# Nanobody side chains against a Bacillus DUF2958 protein

The target is a DUF2958 domain-containing protein from Bacillus.

Target sequence: MELITKSIIENTPGLYETEETPIGEKVVTAKYFAGAFTWYMTEYDPKTKIAYGYVDNLSDPMLSEWGTFSIQEFEDYNKTNSFPMIERDLYFDPVKFKELKIPGMW

Starting nanobody, numbered sequentially along the chain: QVQLVESGGGLVQAGGSLRLSCAASRRLSELDSMAWFRQAPGKEREFVAKIQIRPGLTTYGDSVKGRFTISRDKGKNTVYLQMDSLKPEDTAVYYCAARLAGSSSLALLMYYYWGQGTQVTVSS

Computed backbone of the complex, before any changes:
């Protein structure tokens, strides 16, 4: 499974380029998941493979936060046949963060 | 790879105030978040407060909400914990913790860099 596509690169602002955008107005262009974790990407640097977005931890909602995550580390993790594998939501359409239906945020 | 140094602890009477500082060896822009935890003798470590560095969003443990305020000064690479209306129950060693940007996201949600701690004692 391809975690980064040409479309994601073309439609996702570079790392920290949405600094002046309120978090609810940031556009989420990709969604990743594994077990209790969901990653919502709003910024991505193809050179470093570092993303920025919201990490939703359903096992411990107090640990959910905005921060960076590494697509390279996701790819390396998947190569070890670890369970659960990290997957990109193939049916996810870009949407403003405030429009996500995340339990407990609304 | 990040060193954190807490300061500002001490002895204070109940109802008083203290301000803790946590100086980071990295620019705050290189961190995703910084947090305060505390541990009293014979008790488990307790979450106190967190600040997400870029958006400035703050989160507080129920026992300190309304009394404690976390803040940051990007120019000084420092995070503060303003502690007001202190109670004897707030007596603990207070630890600063940080999550470094660009590190493993799977490990970082469960892994922080930690300072050595600073003692806060609230006398009745």
């Amino acid at each position: 499974m391809e975690l980064i596509t040409k479309s994601i690169i073309e439609n996702t602002p570079g790392l920290y380029e949405t600094e002046e955008t309120p978090i609810g107005e940031k556009v989420v262009t990709a969604k990743y998941f594994a077990g209790a974790f969901t990653w919502y990407m709003t910024e991505y640097d193809p050179k470093t493979k570092i993303a920025y977005g919201y990490v939703d931890n359903l096992s411990d909602p107090m640990l959910s936060e905005w921060g960076t995550f590494s697509i390279q580390e996701f790819e390396d993790y998947n190569k070890t046949n670890s369970f659960p594998m990290i997957e990109r939501d193939l049916y996810f359409d870009p949407v403003k963060f405030k429009e996500l239906k995340i339990p407990g945020m609304w | 790879q990040v060193q954190l140094v807490e300061s500002g602890g001490g002895l204070v009477q109940a109802g008083g105030s203290l301000r803790l500082s946590c100086a980071a060896s990295r620019r705050l822009s290189e961190l995703d978040s910084m947090a305060w935890f505390r541990q009293a003798p014979g008790k488990e470590r307790e979450f106190v407060a967190k600040i997400q560095i870029r958006p400035g969003l703050t989160t507080y443990g129920d026992s300190v909400k309304g009394r404690f305020t976390i803040s940051r000064d990007k120019g000084k690479n420092t995070v503060y914990l303003q502690m007001d209306s202190l109670k004897p129950e707030d007596t603990a060693v207070y630890y600063c913790a940080a999550r470094l940007a660009g590190s493993s996201s799977l490990a970082l949600l469960m892994y922080y860099y930690w300072g050595q701690g600073t003692q806060v004692t609230v006398s009745s």

All structures and outcomes here are computed predictions, and none has been tested experimentally.

## The target's E65 to T68 strand

Round 1 makes S29->L/Q52->Y/R99->V in the starting nanobody, our initial template (the best design so far). Binder S29 grazes target Y16, Q52 rests on target E65 and hydrogen bonds to the W66 backbone, and R99 forms a salt bridge with E65.

The variant ranks far worse and is dropped. Binder L29 has no stable contact, Y52 lies against target E65 and W66 with its hydrogen bond moved to the S64 backbone, and V99 touches E65 without offsetting its charge. Losing that charge partner is a plausible cost, though the three replacements cannot be separated.

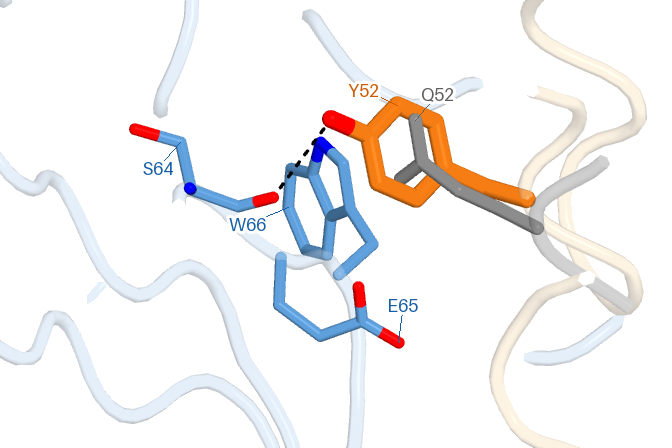
Q52->Y beside target S64, E65 and W66, with the old side chain gray, the new one orange and target residues blue. Dashes in these pictures mark polar contacts in a single prediction; only those that persist from model to model count as bonds in the text.

Round 2 tries D32->L/G102->L/S105->D. Binder D32, in CDR1, sits on target G67 and T68 and hydrogen bonds to both the backbone and side chain of T68. In CDR3, G102 bonds to T68 through its backbone, while S105 rests on target F69.

The predicted effect is strongly negative, so the template stays. Binder L32 contacts target E65 and G67, L102 keeps the backbone bond, and D105 only brushes target E73. A leucine side chain cannot hydrogen bond, which makes position 32 a likely contributor.

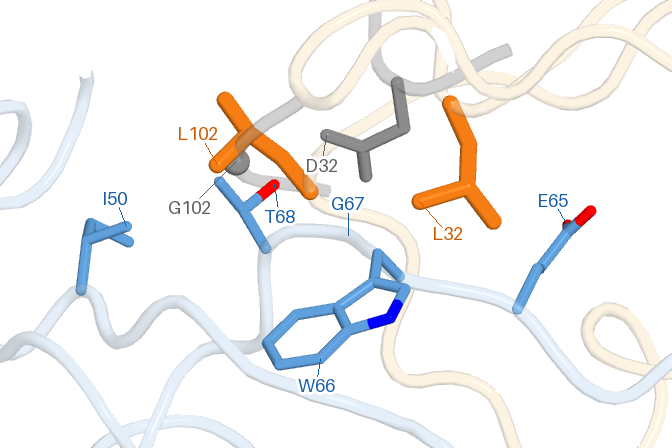
D32->L and G102->L with target I50 and E65 through T68.

## CDR3 and the surface around target E73

Round 3 combines K50->F/G102->Q/S104->G. Binder K50, in CDR2, pairs with target E65 and hydrogen bonds to the M62 backbone. G102 has its backbone bond to target T68, and S104 holds the helical target residue E73 through both backbone and side chain.

This is a far poorer predicted binder and is discarded. It has no reliable placement on the target, so there are no new contacts to interpret. Removing two polar side chains at once may be too costly.

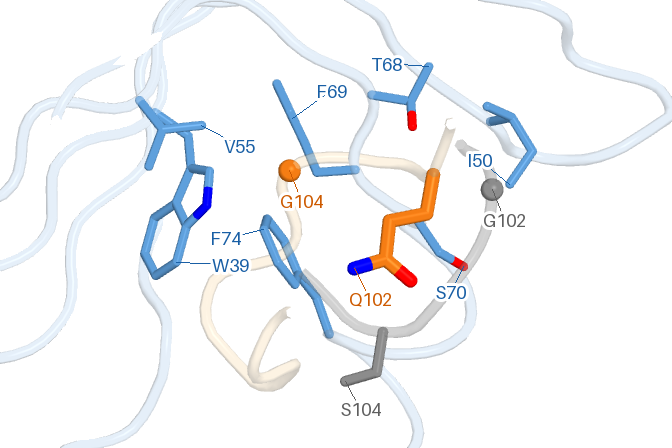
S104->G and G102->Q overlaid on the template's pose, near target W39, T68, F69 and S70.

Round 4 brings R99->L/S103->A, replacing the binder arginine that pairs with target E65 and a serine that just reaches target E73.

The pair is expected to hurt and is not kept. Binder L99 hardly meets target E65, A103 stays marginal, and S104 loses its backbone bond to target E73. Contacts gained with target I23 and S70 do not compensate. As in round 1, the missing salt bridge is the likeliest cause.

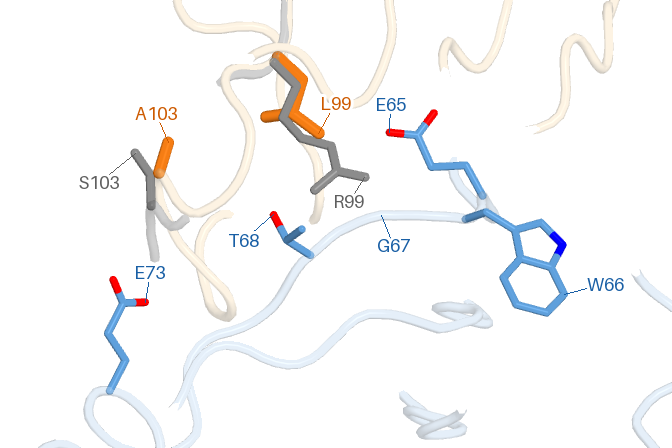
R99->L and S103->A with target E65 through T68 and E73.

Round 5 tests S104->T/L108->F in CDR3. Binder S104 lies against target E73 and hydrogen bonds to it, whereas L108 has no consistent partner.

The variant ranks better and becomes the template. Binder T104 retains the backbone bond to target E73, gives up the side-chain bond and now leans on target F69. F108 still makes no lasting contact. Threonine's extra methyl may suit the aromatic neighbor, but neither replacement is tested alone.

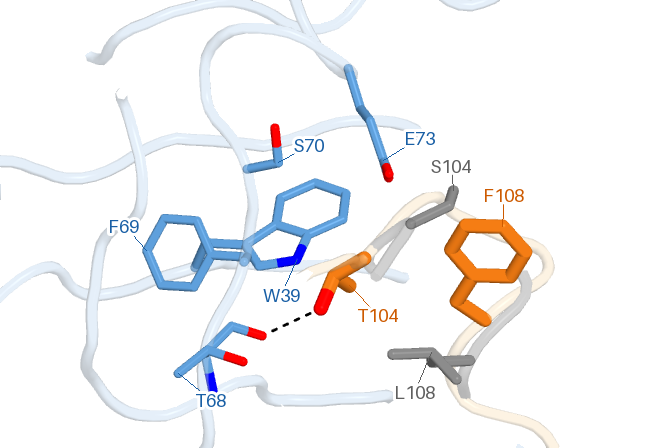
S104->T and L108->F with target W39, F69, S70 and E73.

## Polar contacts around target E65 and T68

Round 6 introduces R99->E/G102->R, at the binder's salt bridge to target E65 and its backbone bond to target T68.

The result ranks far worse, leaving the template in place. No dependable complex is predicted. In the template's geometry, binder E99 would face another carboxylate, so repulsion is a reasonable guess, and the bulk of R102 could add to it.

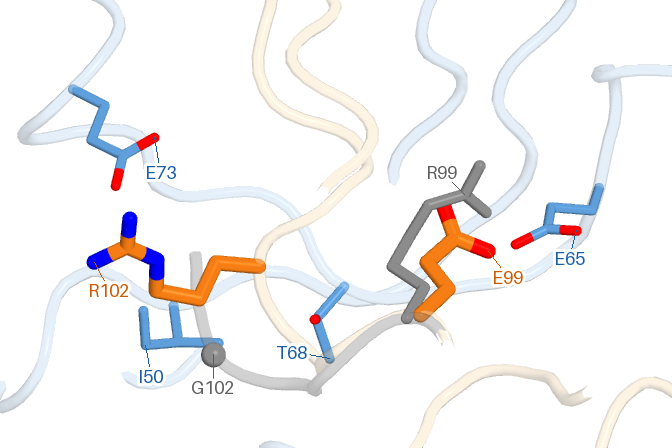
G102->R and R99->E overlaid on the template's pose, with target I50, E65, T68 and E73.

Round 7 makes D32->S/K50->F/L57->V. Binder D32 hydrogen bonds to target T68. K50 pairs with target E65 and bonds to the M62 and S64 backbones, and L57 skims target I23 and W66.

These replacements are expected to hurt badly, and none is kept. The binding arrangement becomes uncertain, as it does in the other variant with K50->F. A ring may fit poorly where lysine reaches backbone carbonyls, although shortening D32 could matter just as much.

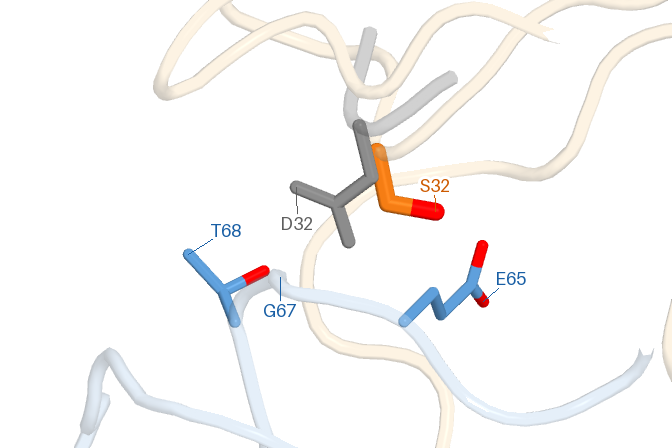
D32->S beside target E65, G67 and T68.

Round 8 turns to G102->N/L109->I. Binder G102 bonds through its backbone to target T68, and L109 lies on the hydrophobic target residues F37 and V55.

The predicted effect is about neutral, and the template is unchanged. Binder N102 keeps the backbone bond and adds a hydrogen bond to target Y16, while I109 loses steady contact. Nearby, binder F108 takes over target Y77 from L106. The gains and losses may simply cancel.

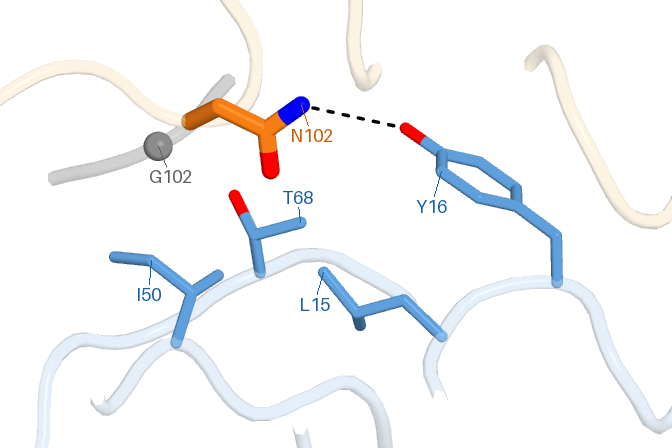
G102->N with target L15, Y16, I50 and T68.

Round 9 pairs S33->Q/A101->V. Binder S33, in CDR1, hydrogen bonds to target E65, and A101 lightly touches target T68.

The variant is a much poorer predicted binder and is set aside. Its position on the target is unresolved. Glutamine can also donate a hydrogen bond, but it may be too long for a site that serine already reaches. The valine could contribute as well.

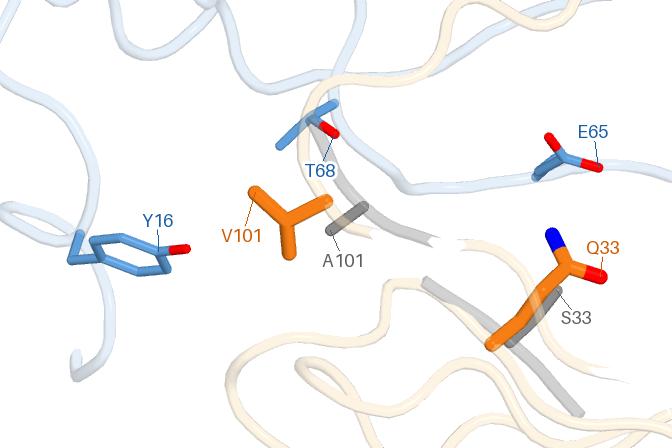
A101->V and S33->Q with target Y16, E65 and T68.

Round 10 is the single replacement Q52->D in CDR2. The glutamine lies against target E65 and hydrogen bonds to the W66 backbone.

The predicted effect is positive, and D52 joins the template. It keeps the backbone bond and contacts both target E65 and W66, despite bringing a like charge close to E65. Binder K50 loses its salt bridge and its bond to target M62, but it and framework F47 now rest on target L63. Charge alone would suggest the opposite outcome, so perhaps the shorter side chain allows a closer fit along the strand.

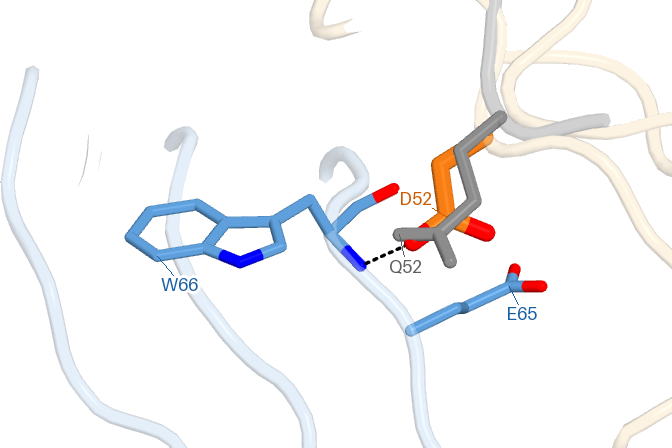
Q52->D beside target E65 and W66.

## CDR2 and the patch around target E19 and I23

Round 11 applies D32->E/R54->K/S103->G. Binder D32 hydrogen bonds to target T68, and S103 grazes target E73. Binder R54 lies against target Y16 and Y52 while forming salt bridges with E19 and E43.

Although every charge is preserved, the variant ranks far worse and is rejected. No trustworthy pose emerges. Geometry probably matters here: glutamate reaches farther than aspartate, and lysine lacks the flat guanidinium group that lets arginine span acids and lie against rings.

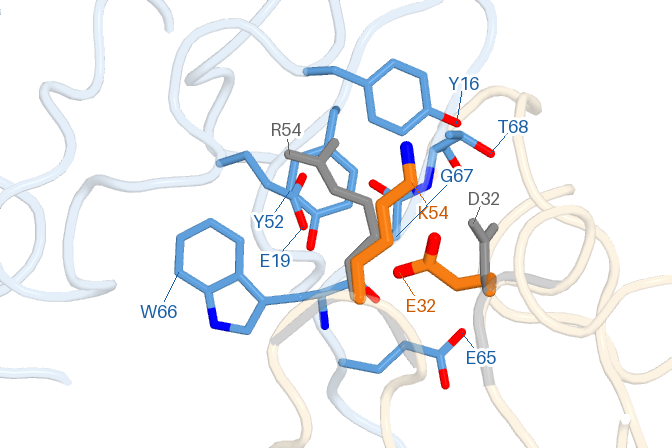
R54->K and D32->E overlaid on the template's pose, with target Y16, E19, Y52 and E65 through T68.

Round 12 tries L57->I/S103->G/L106->T. Binder L57 rests on target I23, S103 is at the fringe of target E73, and L106 contacts target Y77.

This is a better predicted binder, and all three replacements carry forward. Binder I57 stays on target I23, G103 and T106 make only glancing contacts, and R99 now lies against target E65 as well as pairing with its charge. The contacts do not clearly explain the gain, though CDR3 may settle more easily.

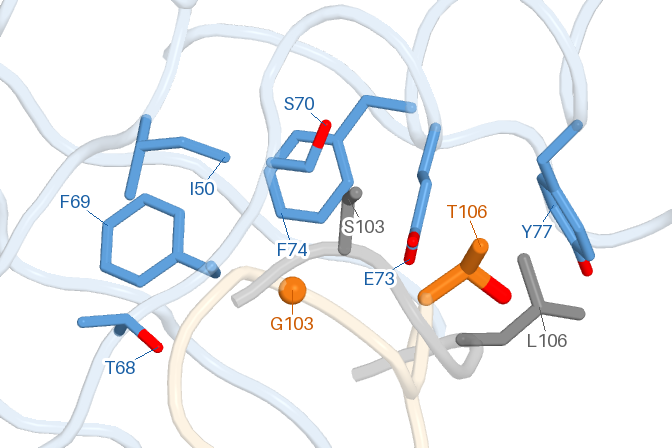
L106->T and S103->G with target T68, S70, E73 and Y77.

Round 13 makes I57->L alone, restoring leucine where the binder's isoleucine meets target I23.

The ranking is essentially unchanged, so I57 stays. The leucine only brushes target I23, W66 and M105. Either isomer seems acceptable, which suggests that the gain in round 12 comes mainly from one or both CDR3 replacements.

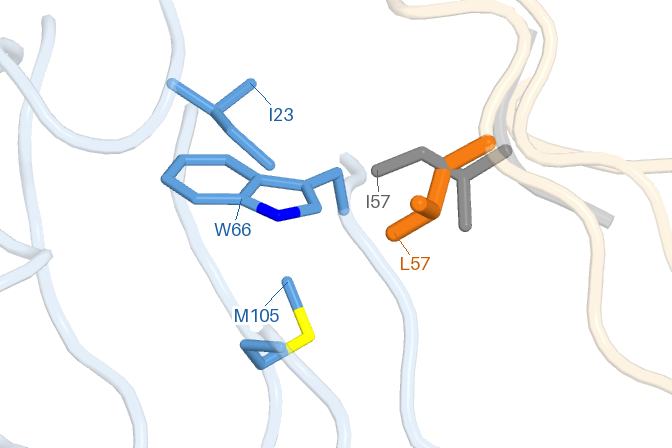
I57->L with target I23, W66 and M105.

Round 14 tests R54->L. The binder's arginine sits against target Y16 and Y52 and pairs with E19 and E43, with the like-charged target K26 nearby.

The predicted effect is strongly negative, and R54 is retained. This replacement alone leaves the nanobody without a reliable docking position. Leucine could in principle contact the tyrosines, but it offers nothing to the glutamates, so hydrophobic bulk appears insufficient for this patch.

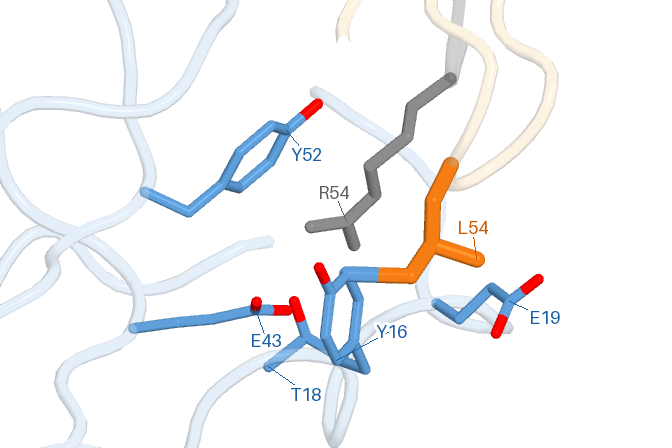
R54->L with target Y16, T18, E19, E43 and Y52.

Round 15 combines R54->G/R99->H/A101->H. Binder R54 bridges target E19 and E43, R99 pairs with target E65, and A101 just reaches target T68.

The variant ranks far worse and is dropped, with a pose too uncertain to read. Glycine removes the side chain at 54, and histidine is a shorter, mostly neutral substitute at 99. Given round 14, losing R54 could be enough, so little can be concluded about the histidines.

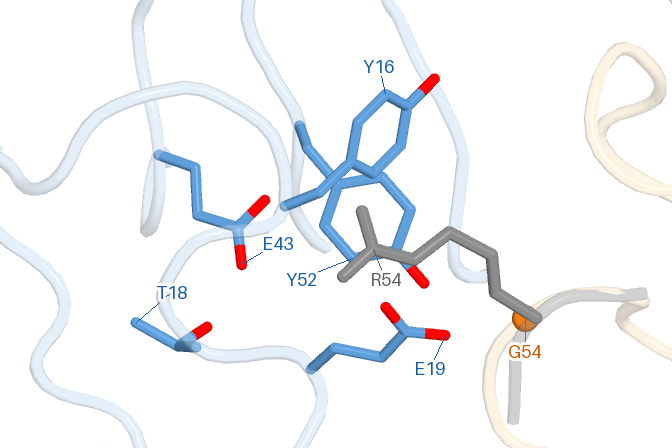
R54->G with target Y16, T18, E19, E43 and Y52.

## CDR1 and CDR3 at target T68

Round 16 makes A101->V/G102->R. Binder A101 has a faint contact with target T68, and G102 bonds to it through the backbone.

Together they are expected to hurt, so the template stands. Binder V101 now presses on target T68 and R102 keeps the backbone bond, so the contacts do not explain the decline. The complex is still well defined, which hints that R99->E and S33->Q drive the larger losses in rounds 6 and 9, although the template differs.

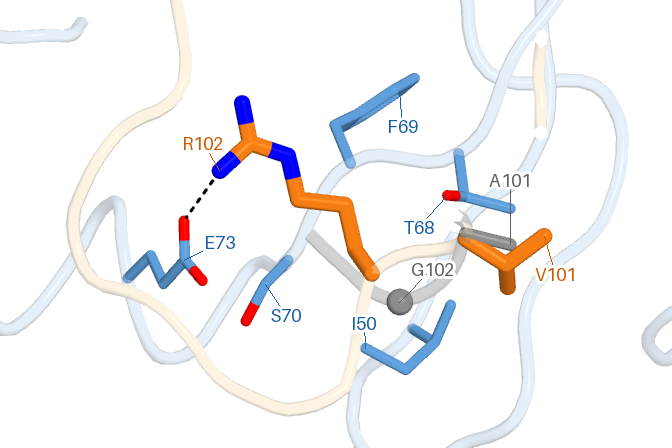
G102->R and A101->V with target I50, T68, F69, S70 and E73.

Round 17 is D32->T alone. The binder's aspartate sits on target G67 and T68, near the like charge of E65, and hydrogen bonds to the backbone and side chain of T68.

The variant is a far poorer predicted binder and is not adopted. T32 keeps only the contact with target G67, and a regained backbone bond from binder T104 to target E73 does not make up the difference. The aspartate's bonds to T68 apparently outweigh any repulsion from E65.

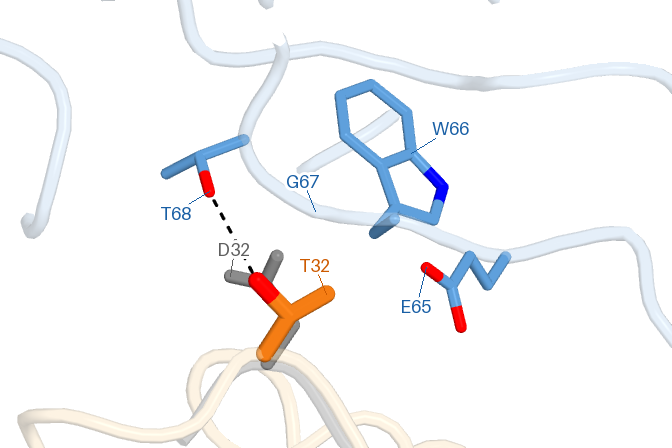
D32->T beside target E65, W66, G67 and T68.

## What this target wants from a binder

The best design is the template from round 12. It carries Q52->D/L57->I/S103->G/S104->T/L106->T/L108->F and ranks far better than the start.

Final sequence: QVQLVESGGGLVQAGGSLRLSCAASRRLSELDSMAWFRQAPGKEREFVAKIDIRPGITTYGDSVKGRFTISRDKGKNTVYLQMDSLKPEDTAVYYCAARLAGGTSTAFLMYYYWGQGTQVTVSS

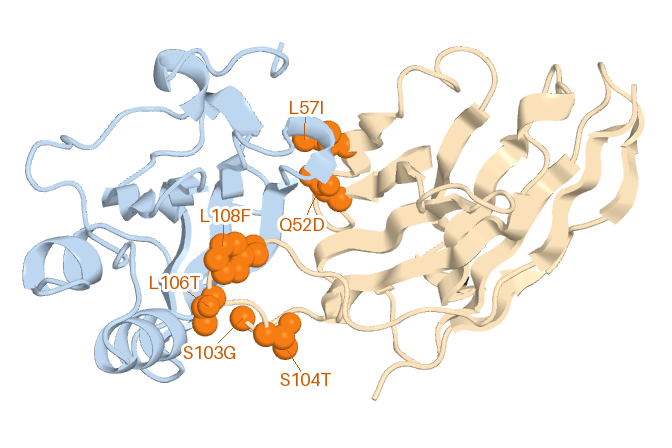
The whole final complex, with the target pale blue, the binder pale orange and side chains that differ from the start as orange spheres.

The predictions most clearly favor two binder residues, each tested alone: an aspartate at 32 that hydrogen bonds to target T68, and an arginine at 54 that meets target Y16, Y52, E19 and E43. Combined replacements also support keeping binder R99 and the small, polar S33 as partners for target E65, and K50 beside target L63 and S64. At binder position 52, aspartate is favored over glutamine, with the bond to the target's W66 backbone intact.

Hydrophobic contacts surround this polar center in the final model. Binder F47 covers target M62 and L63, P55 and I57 meet target I23, and A107 through L109 lie on target F37, W39 and V55. Position 57 accepts leucine or isoleucine, and the favored CDR3 has G103, T104, T106 and F108, whose separate contributions are unknown.

The predictions argue against hydrophobic or acidic residues at 99, phenylalanine at 50, and enlarging 101 and 102 together. They also favor leaving D32 and R54 as they are, since even the variant that replaces them while preserving both charges ranks far worse.